# Side-chain replacements in a minibinder against a CBS domain-containing protein

A surface that mixes hydrophobic and charged groups poses a chemical problem: a binder must cover the former without depriving the latter of water or polar partners. This site on a CBS domain-containing protein combined aromatic and aliphatic side chains with acidic and basic loops, and was paired with a 73-residue minibinder. All structures and binding outcomes here were computed, not measured.

Target sequence: MNAKEKVIKVNEVMTPEVKTIDGLATVAEAIQSMKEKKYGALIVDRRDEHDEYGFITVQGIARHVIENNLSPERVHVYEVMNKPVLSVRPDMNIRYAIRLLEQIDHGRALVIKDGKAVGIVTMYDMVIHYMDSNA

Starting binder sequence: MSEELEELAERIAKMLMDLGPIEEDAADPVIYALVKYLFYKVFKPSGTDENPEFKALLKRVKELYDEEKAKLQ

A model of the two together, with the target as the first chain:
């Protein structure tokens, strides 16, 4: 048995800012936002406090809008988003966040603290920032 | 608790076992994350984490997970 396993928590590698888009926005608006921020996904905001967050990805847009020759200007984000998004605590060991994401076949989770979205963590974040975290 | 909730609880407990070993002090947050995700995905409730069916599901999944874990250890 190794002397000690490295323990890295979600909040150490997450993006501490949540970029959202309204579900009633067009896919064209989502594409523009993704282009400006160089992100492949956006969190889709809740309609109200009793709703759940969603997410929209470049893969989902490609599959459901572009492949079908639909106009991004005429399709709304809520029509092509995935919902809900997996939610994890900031103090979760990233090994378990990785296992959860693999189990549900998604590449990102929303980080929730006290009922509030405080960040996003992706498979990319957990891999790329792994060596930067000293546990 | 309804048969639909019990079936979901059994499914989730199996998924948790398939995740592999989870340290005892990390289990509750992992269980919560998966239960919350699947409860909303399957039932699409117009409610929050305070839903009585959600609370019952969470409790039942924890019971089933602990039972299955005890069989392996």
């Amino acid at each position: 048995m190794n002397a000690k396993e490295k323990v890295i928590k979600v909040n150490e590698v997450m993006t501490p800012e949540v970029k959202t888009i309204d579900g009633l926005a067009t896919v064209a608006e989502a594409i523009q936002s993704m282009k400006e921020k160089k992100y492949g996904a956006l969190i889709v905001d809740r309609r109200d406090e009793h709703d759940e967050y969603g997410f929209i990805t470049v893969q989902g847009i490609a599959r459901h809008v572009i492949e079908n020759n639909l106009s991004p200007e005429r399709v709304h984000v809520y029509e092509v988003m995935n919902k809900p998004v997996l939610s994890v605590r900031p103090d979760m060991n990233i090994r378990y966040a990785i296992r959860l994401l693999e189990q549900i076949d998604h590449g990102r989770a929303l980080v929730i603290k006290d009922g509030k979205a405080v960040g996003i963590v992706t498979m990319y974040d957990m891999v790329i920032h792994y060596m930067d975290s000293n546990a | 608790m309804s048969e639909e909730l019990e079936e979901l609880a059994e499914r989730i407990a199996k998924m948790l076992m398939d995740l592999g070993p989870i340290e005892e002090d990390a289990a509750d947050p992992v269980i919560y994350a998966l239960v919350k995700y699947l409860f909303y995905k399957v039932f699409k409730p117009s409610g929050t984490d305070e839903n009585p069916e959600f609370k019952a599901l969470l409790k039942r999944v924890k019971e089933l997970y602990d039972e299955e874990k005890a069989k392996l250890q």

In the starting model, binder Met15 and Leu19 in helix 1, the following loop, and Ala26, Val30 and Leu34 in helix 2 lay along a target helix bearing Tyr96, Arg99, Leu100 and Gln103. Further along helix 2, binder Tyr37, Tyr40 and Lys41 gathered around target Pro84. Each variant was built from and compared with the parent sequence, meaning the best design up to that point.

## The binder's helical face

Given L19M in helix 1 and A33R in helix 2, the variant was expected to fall far short of the parent sequence in binding. Binder Met19 added packing against target Leu100 and a backbone hydrogen bond with Arg99. Binder Ala33 had only grazed target Leu86, Ser87, Met92 and Leu100, whereas arginine hydrogen-bonded to Ser87 and reached Val88. Fitting a large, charged group beside this mostly nonpolar patch may have cost more than the contacts returned.

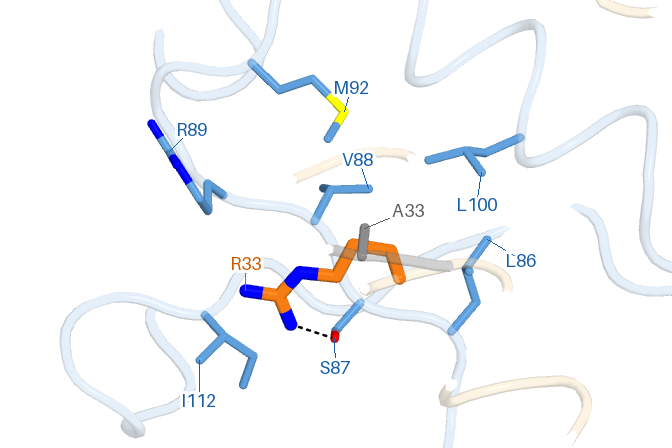
A33R near target Ser87 and Val88, with the old side chain gray, the new one orange and target residues blue. Here and below, any dashes link polar atoms that lie close in one sampled model; the text goes by what most predictions agree on, which may be fewer bonds.

For the binder carrying M15G, A33G, L34N and K41R, predicted association was strongly disfavored relative to the parent sequence. No reliable pose emerged. The original binder Met15, Leu34 and Lys41 had rested against target Gln103, Leu100 and Pro84, respectively. Lost hydrophobic surface and helix-destabilizing glycines were both plausible causes.

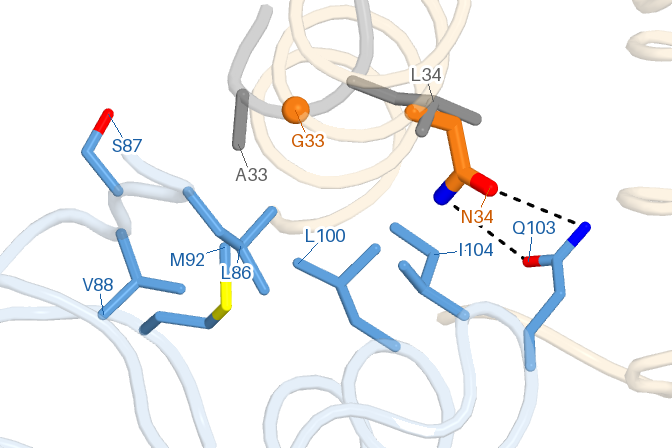
L34N and A33G near target Leu86, Leu100 and Ile104.

The A33Y, Y40V variant was predicted to lose much of its affinity. Binder Tyr33 met target Ser87, and binder Val40 retained the old contacts with target Glu52 and Pro84, but binder Lys41 left Pro84. A bulky ring at position 33 may have displaced helix 2, although this variant could not separate the replacements.

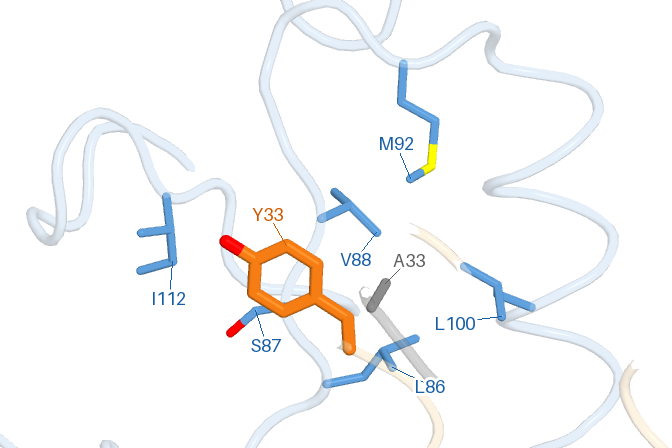
A33Y near target Leu86, Ser87 and Met92.

Following K36L, Y37Q, Y40Q and K41V in helix 2, modelled binding was greatly reduced. The binder could not be placed with confidence. Its Tyr37 had covered target Pro84, Val85, Leu86 and Ile104 while hydrogen-bonding to His106. Glutamine probably could not supply that broad nonpolar surface, but the other replacements may also have contributed.

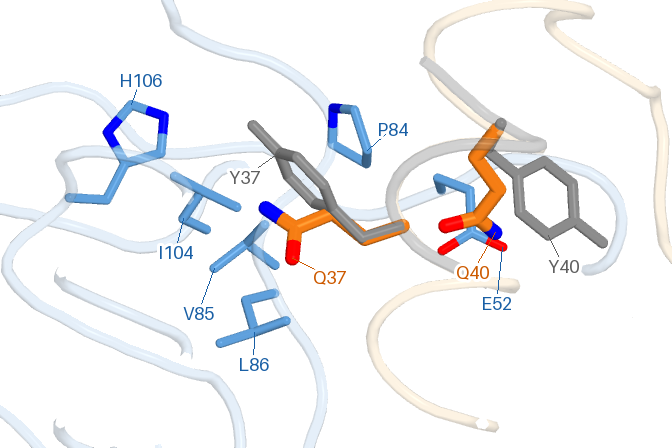
Y37Q and Y40Q laid onto the parent pose, near target Glu52, Pro84, Leu86 and His106.

## The surroundings of target Tyr96 and Pro84

With I22V in the loop after helix 1 and A26I early in helix 2, computed affinity appeared far lower than that of the parent sequence. Both positions still packed against target Tyr96, so the contacts did not explain the loss.

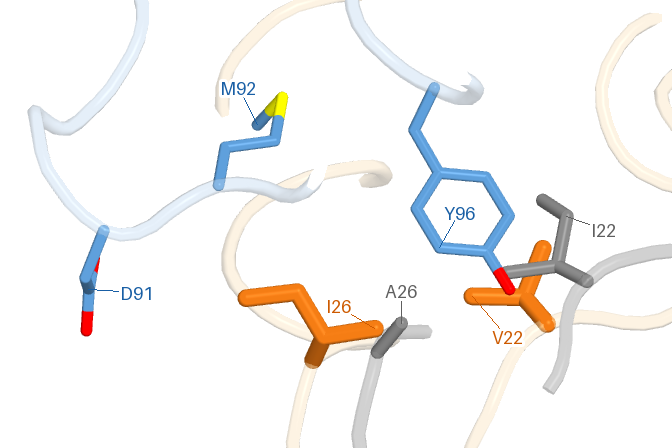
I22V and A26I near target Met92 and Tyr96.

Given E23H in that loop and Y40E, the variant was expected to bind far less well than the parent sequence. Its pose was uncertain. Binder Glu23 had made a backbone hydrogen bond with target Tyr96, and binder Tyr40 had lain against target Glu52 and Pro84. A glutamate at position 40 could have been repelled by Glu52.

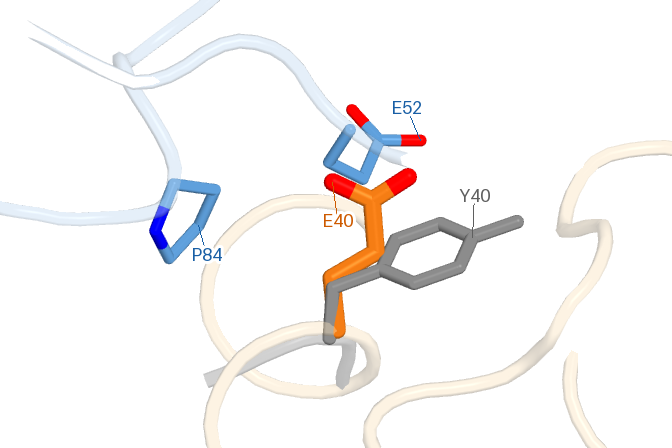
Y40E laid onto the parent pose, near target Glu52 and Pro84.

For the binder carrying E23Y and V30L, modelled association was heavily disfavored. Binder Val30 had fitted against target Tyr96 and Leu100, where the longer leucine might have caused crowding. Without a dependable pose, this could not be distinguished from an effect of the new loop tyrosine.

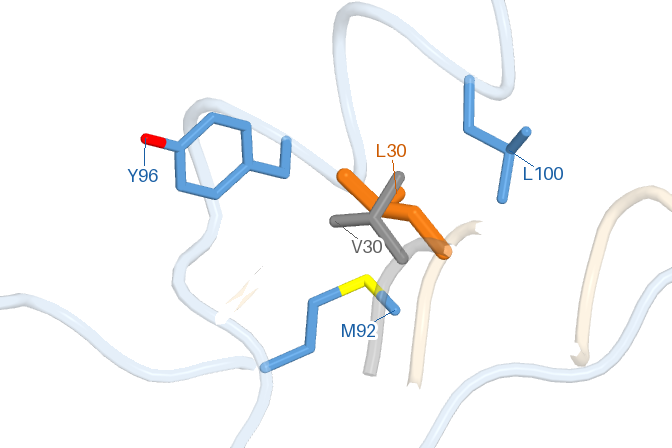
V30L near target Met92, Tyr96 and Leu100.

The M15I, E23K, A26L, G47A variant was predicted to lose affinity by a wide margin. Binder Ile15 still met target Gln103, and binder Lys23 and Leu26 preserved the backbone bond and packing with target Tyr96. Binder position 47, in the loop after helix 2, remained at the fringe of target His50. These unchanged contacts left the result unexplained.

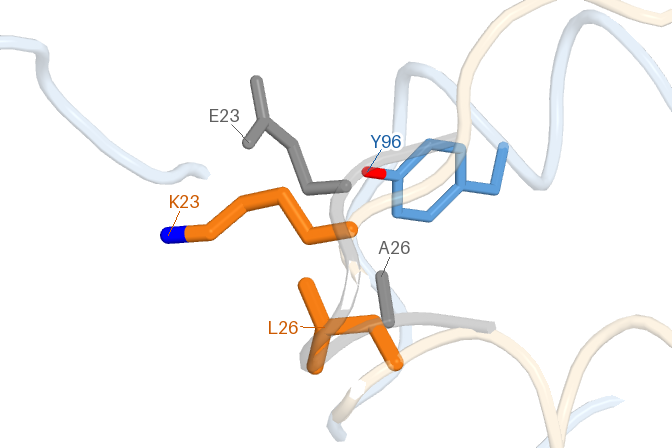
E23K and A26L beside target Tyr96.

Following L19I, G20Q, Y37H and Y40F, computed binding was reduced. Binder His37 lacked the tyrosine's contacts with target Val85 and His106, including the hydrogen bond, and binder Phe40 no longer reached target Pro84. Binder Ile19 gained packing against target Tyr96 and Leu100, while binder Gln20 stayed peripheral and the adjoining loop rearranged its contacts. Thinner coverage around target Pro84 may have outweighed the gains.

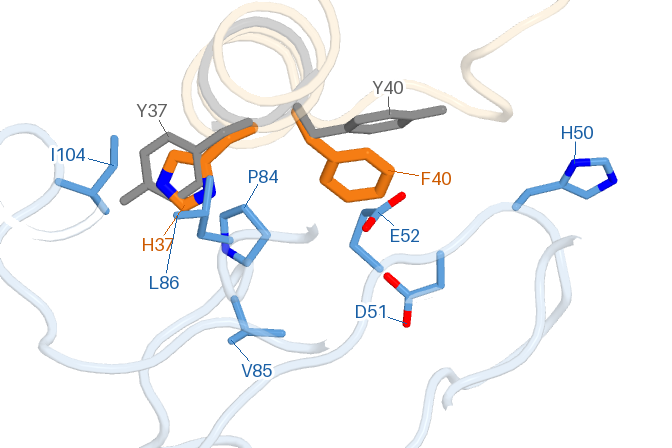
Y37H and Y40F near target Glu52, Pro84, Leu86 and Ile104.

## The binder's loops and their neighbors

With Y40V and, in the loop after helix 2, S46R, predicted affinity appeared higher than that of the parent sequence. Binder Val40 kept the packing against target Glu52 and Pro84. Binder Ser46 had merely brushed target His50, whereas arginine packed against it and formed a salt bridge with target Asp48, despite the nearby positive charge of target Arg47. This reach into an acidic loop plausibly helped, although neither replacement was tested alone. Both were carried forward, and the tolerance of valine here pointed toward A33Y as the earlier liability.

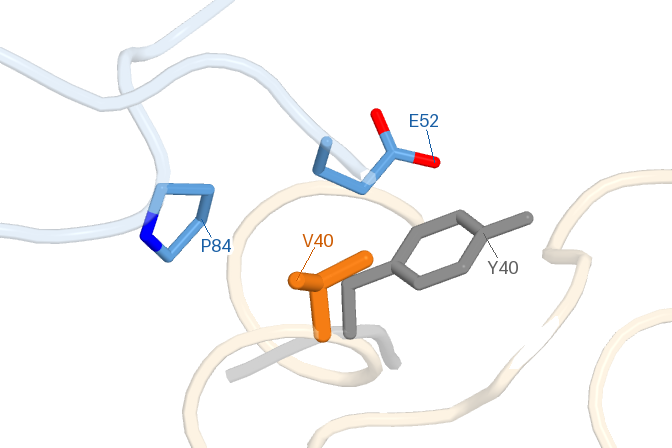
Y40V beside target Glu52 and Pro84.

Given P21V and K36Y, the variant was expected to fall well short of the new parent sequence in binding. No trustworthy pose was obtained. In the parent, binder Pro21 made a backbone hydrogen bond with target Arg99, and binder Lys36 now formed a salt bridge with target Glu52. Tyrosine could not preserve that ion pair, and removing proline may have loosened the loop.

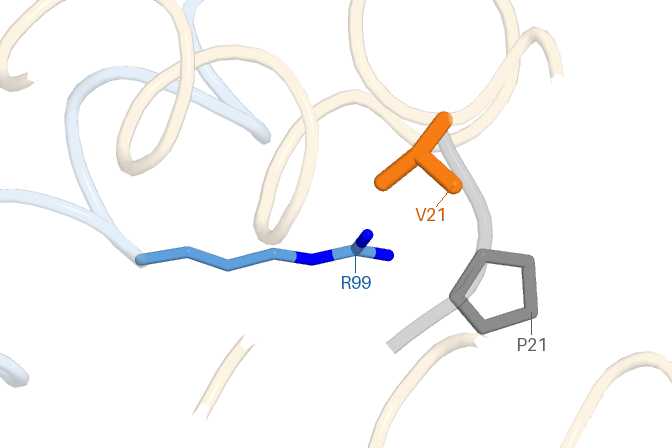
P21V laid onto the parent pose, beside target Arg99.

For the binder carrying L19N and P21R, computed association was disfavored relative to the parent sequence. Both new residues made backbone hydrogen bonds with target Arg99. However, binder Leu19 had packed against target Arg99, Leu100 and Gln103, and asparagine retained only the Gln103 packing, suggesting that a short polar side chain covered this stretch poorly.

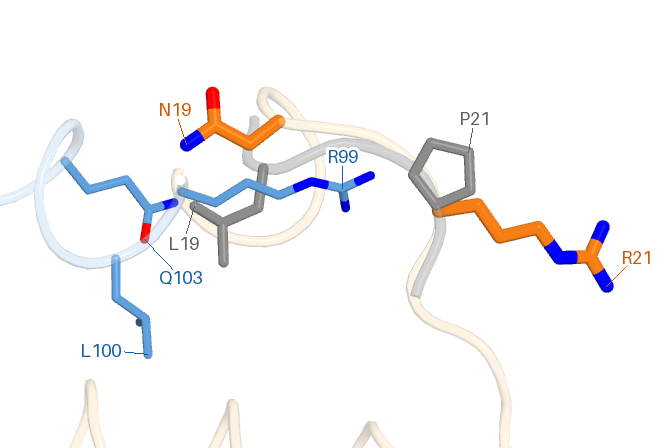
L19N and P21R near target Arg99, Leu100 and Gln103.

The I22Y, R46G variant was predicted to suffer a large loss of affinity. Binder Tyr22 still met target Tyr96, and binder Glu23 gained a salt bridge with target Arg95. Glycine, however, gave up the salt bridge with target Asp48 and the packing against His50, whose backbone also lost its hydrogen bond to binder Gly47. This was consistent with an anchoring role for binder Arg46, though the tyrosine may have shared responsibility.

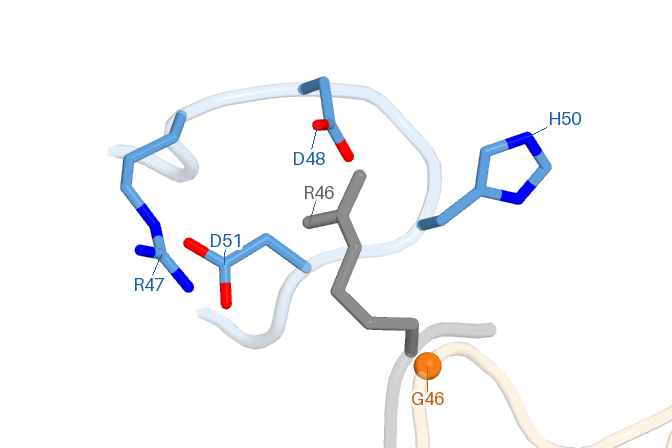
R46G near target Arg47, Asp48 and His50.

Following I12T, L19M, A26D and K44N, modelled binding was enhanced. In the loop after helix 2, binder Asn44 hydrogen-bonded to target Lys83, where lysine had made no lasting contact; a neutral amide plausibly suited that positive neighbor better. Binder Met19 kept leucine's packing and added a backbone hydrogen bond with target Arg99. Binder Asp26 still lay against target Tyr96, position 12 in helix 1 stayed off the interface, and binder Tyr37 lost its packing on target His106 but kept the hydrogen bond. All four replacements were carried forward, with their individual contributions unresolved. The presence of L19M here suggested that A33R had driven the first variant's loss.

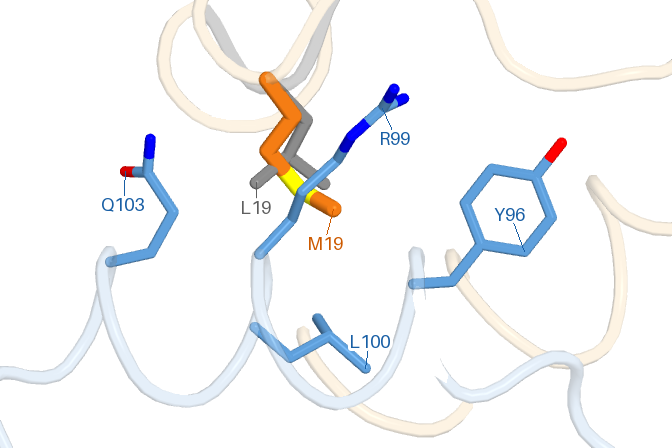
L19M near target Arg99, Leu100 and Gln103.

## Helix 2 and its flanking loops

With A33G and V40A, computed affinity seemed lower than that of the updated parent sequence. Binder Ala40 still touched target Glu52 and Pro84, while binder Gly33 no longer skimmed target Met92 or Leu100. The salt bridge from binder Lys36 to target Glu52 and the hydrogen bond from binder Asn44 to target Lys83 disappeared. Smaller side chains and a flexible glycine may have seated the helix less firmly.

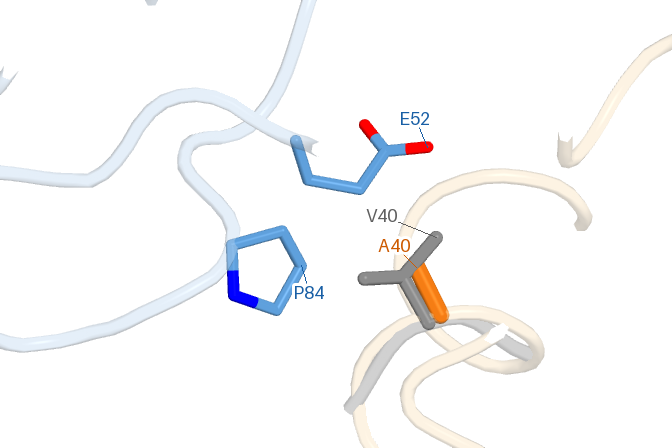
V40A beside target Glu52 and Pro84.

Given I22L, L34E, P45L and G47N, the variant was expected to bind far more weakly than the parent sequence. Binder Glu34 placed a carboxylate near hydrophobic target Leu100, probably at a cost in lost hydration. Binder Leu22 still met target Tyr96, but binder Glu23 lost its backbone bond there. In the other loop, binder Leu45 made no stable contact, and the extra hydrogen bond and packing between binder Asn47 and target His50 evidently did not compensate.

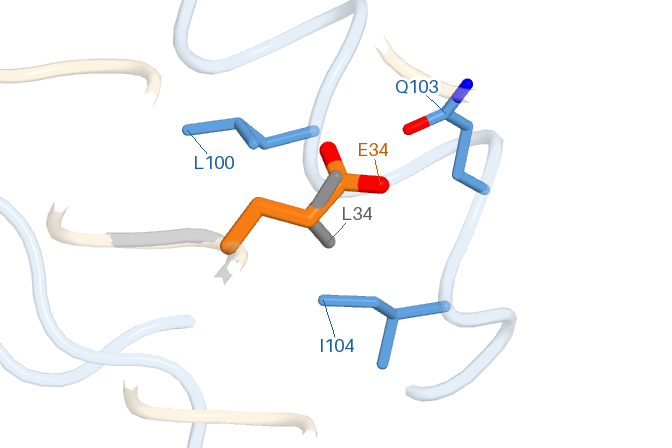
L34E near target Leu100, Gln103 and Ile104.

For the binder carrying P21A and I22K, predicted association was strongly disfavored. Both positions disengaged, from target Arg99 and Tyr96 respectively, and binder Glu23 and Asp26 also lost their hold on Tyr96, which instead met binder Glu24. Rigid proline and hydrophobic isoleucine may together have kept this loop in register.

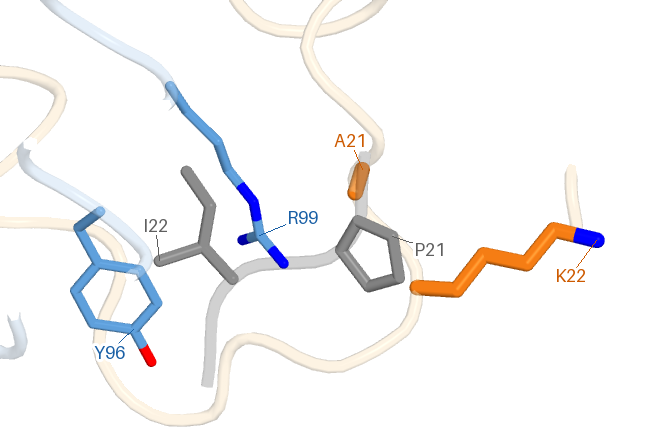
P21A and I22K near target Tyr96 and Arg99.

The M19W, D26Y, Y37F, V40R variant was predicted to lose affinity sharply. Binder Trp19 added a hydrogen bond to target Gln103, and binder Tyr26 reached target Met92 and Asn93. Binder Arg40 paired with target Glu52 but approached the like charge of Lys83, while binder Phe37 lacked the hydroxyl that had bonded to target His106. Binder Pro21, Val30 and Asn44 lost their respective contacts with target Arg99, Leu100 and Lys83, suggesting that the larger side chains disturbed the existing fit.

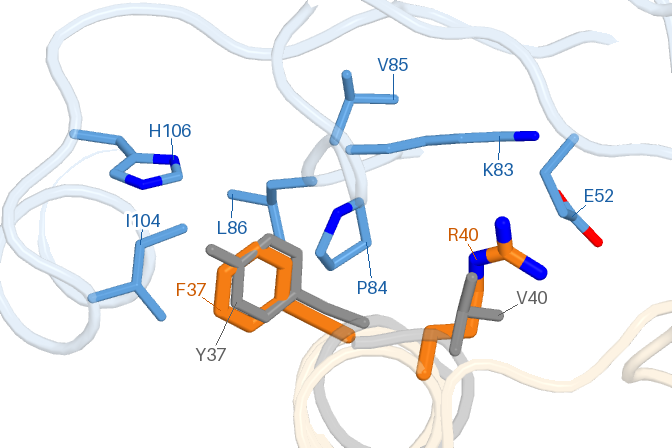
Y37F and V40R near target Glu52, Lys83, Pro84 and His106.

Following I22M in the loop and D26H, P29L and K36N in helix 2, computed binding was greatly reduced. Binder Met22 and His26 stayed against target Tyr96, with the histidine also reaching Asn93, and binder Leu29 added target Met92 to its contact with Arg89. Binder Asn36, however, lost the salt bridge with target Glu52, and binder Asn44 and Thr48 lost their hydrogen bonds to target Lys83 and Glu52. The added packing apparently could not offset the weakened polar network.

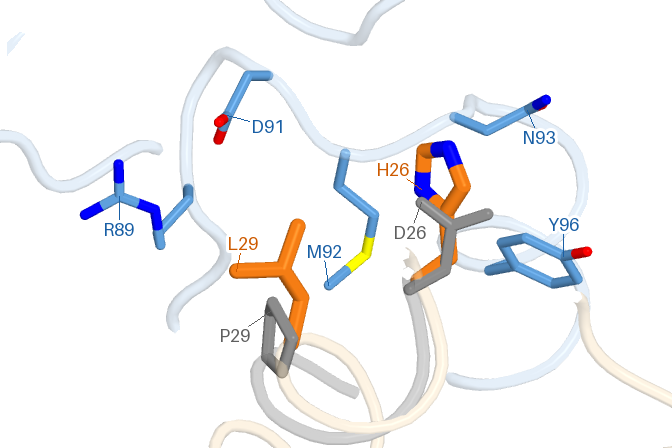
P29L and D26H near target Arg89, Met92, Asn93 and Tyr96.

## The whole interface

The best design overall carried I12T, L19M, A26D, Y40V, K44N and S46R. It was predicted to bind better than the starting design, and its interface was modelled with confidence.

Final binder sequence: MSEELEELAERTAKMLMDMGPIEEDDADPVIYALVKYLFVKVFNPRGTDENPEFKALLKRVKELYDEEKAKLQ

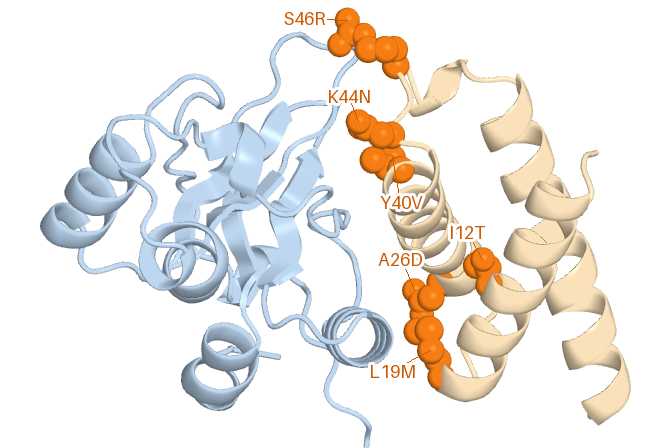
The final complex, with the target pale blue, the binder pale orange and side chains that differ from the start as orange spheres.

Because replacements always came in groups, the preferences at single positions remained inferences. Along the target helix, the predictions favored nonpolar binder side chains of moderate size: Met15 at target Gln103, methionine or leucine at position 19, and Val30 and Leu34 over target Leu100. They also favored keeping binder Pro21, Ile22 and Glu23, a loop that met target Tyr96 and Arg99 through packing and backbone hydrogen bonds, with a compact alanine or aspartate at position 26.

Around target Pro84, they favored binder Tyr37, offering both a ring and a hydroxyl, while valine sufficed at position 40. At the charged edge, they favored complementary partners: binder Lys36 for target Glu52, binder Arg46 for target Asp48 and His50, and neutral binder Asn44 for target Lys83.

The predictions disfavored variants with bulk in place of binder Ala33, glycine within the helices, short polar or acidic residues at positions 19 and 34, or added contacts that came at the expense of the loop backbone bonds and the pairings with the target's acidic loop.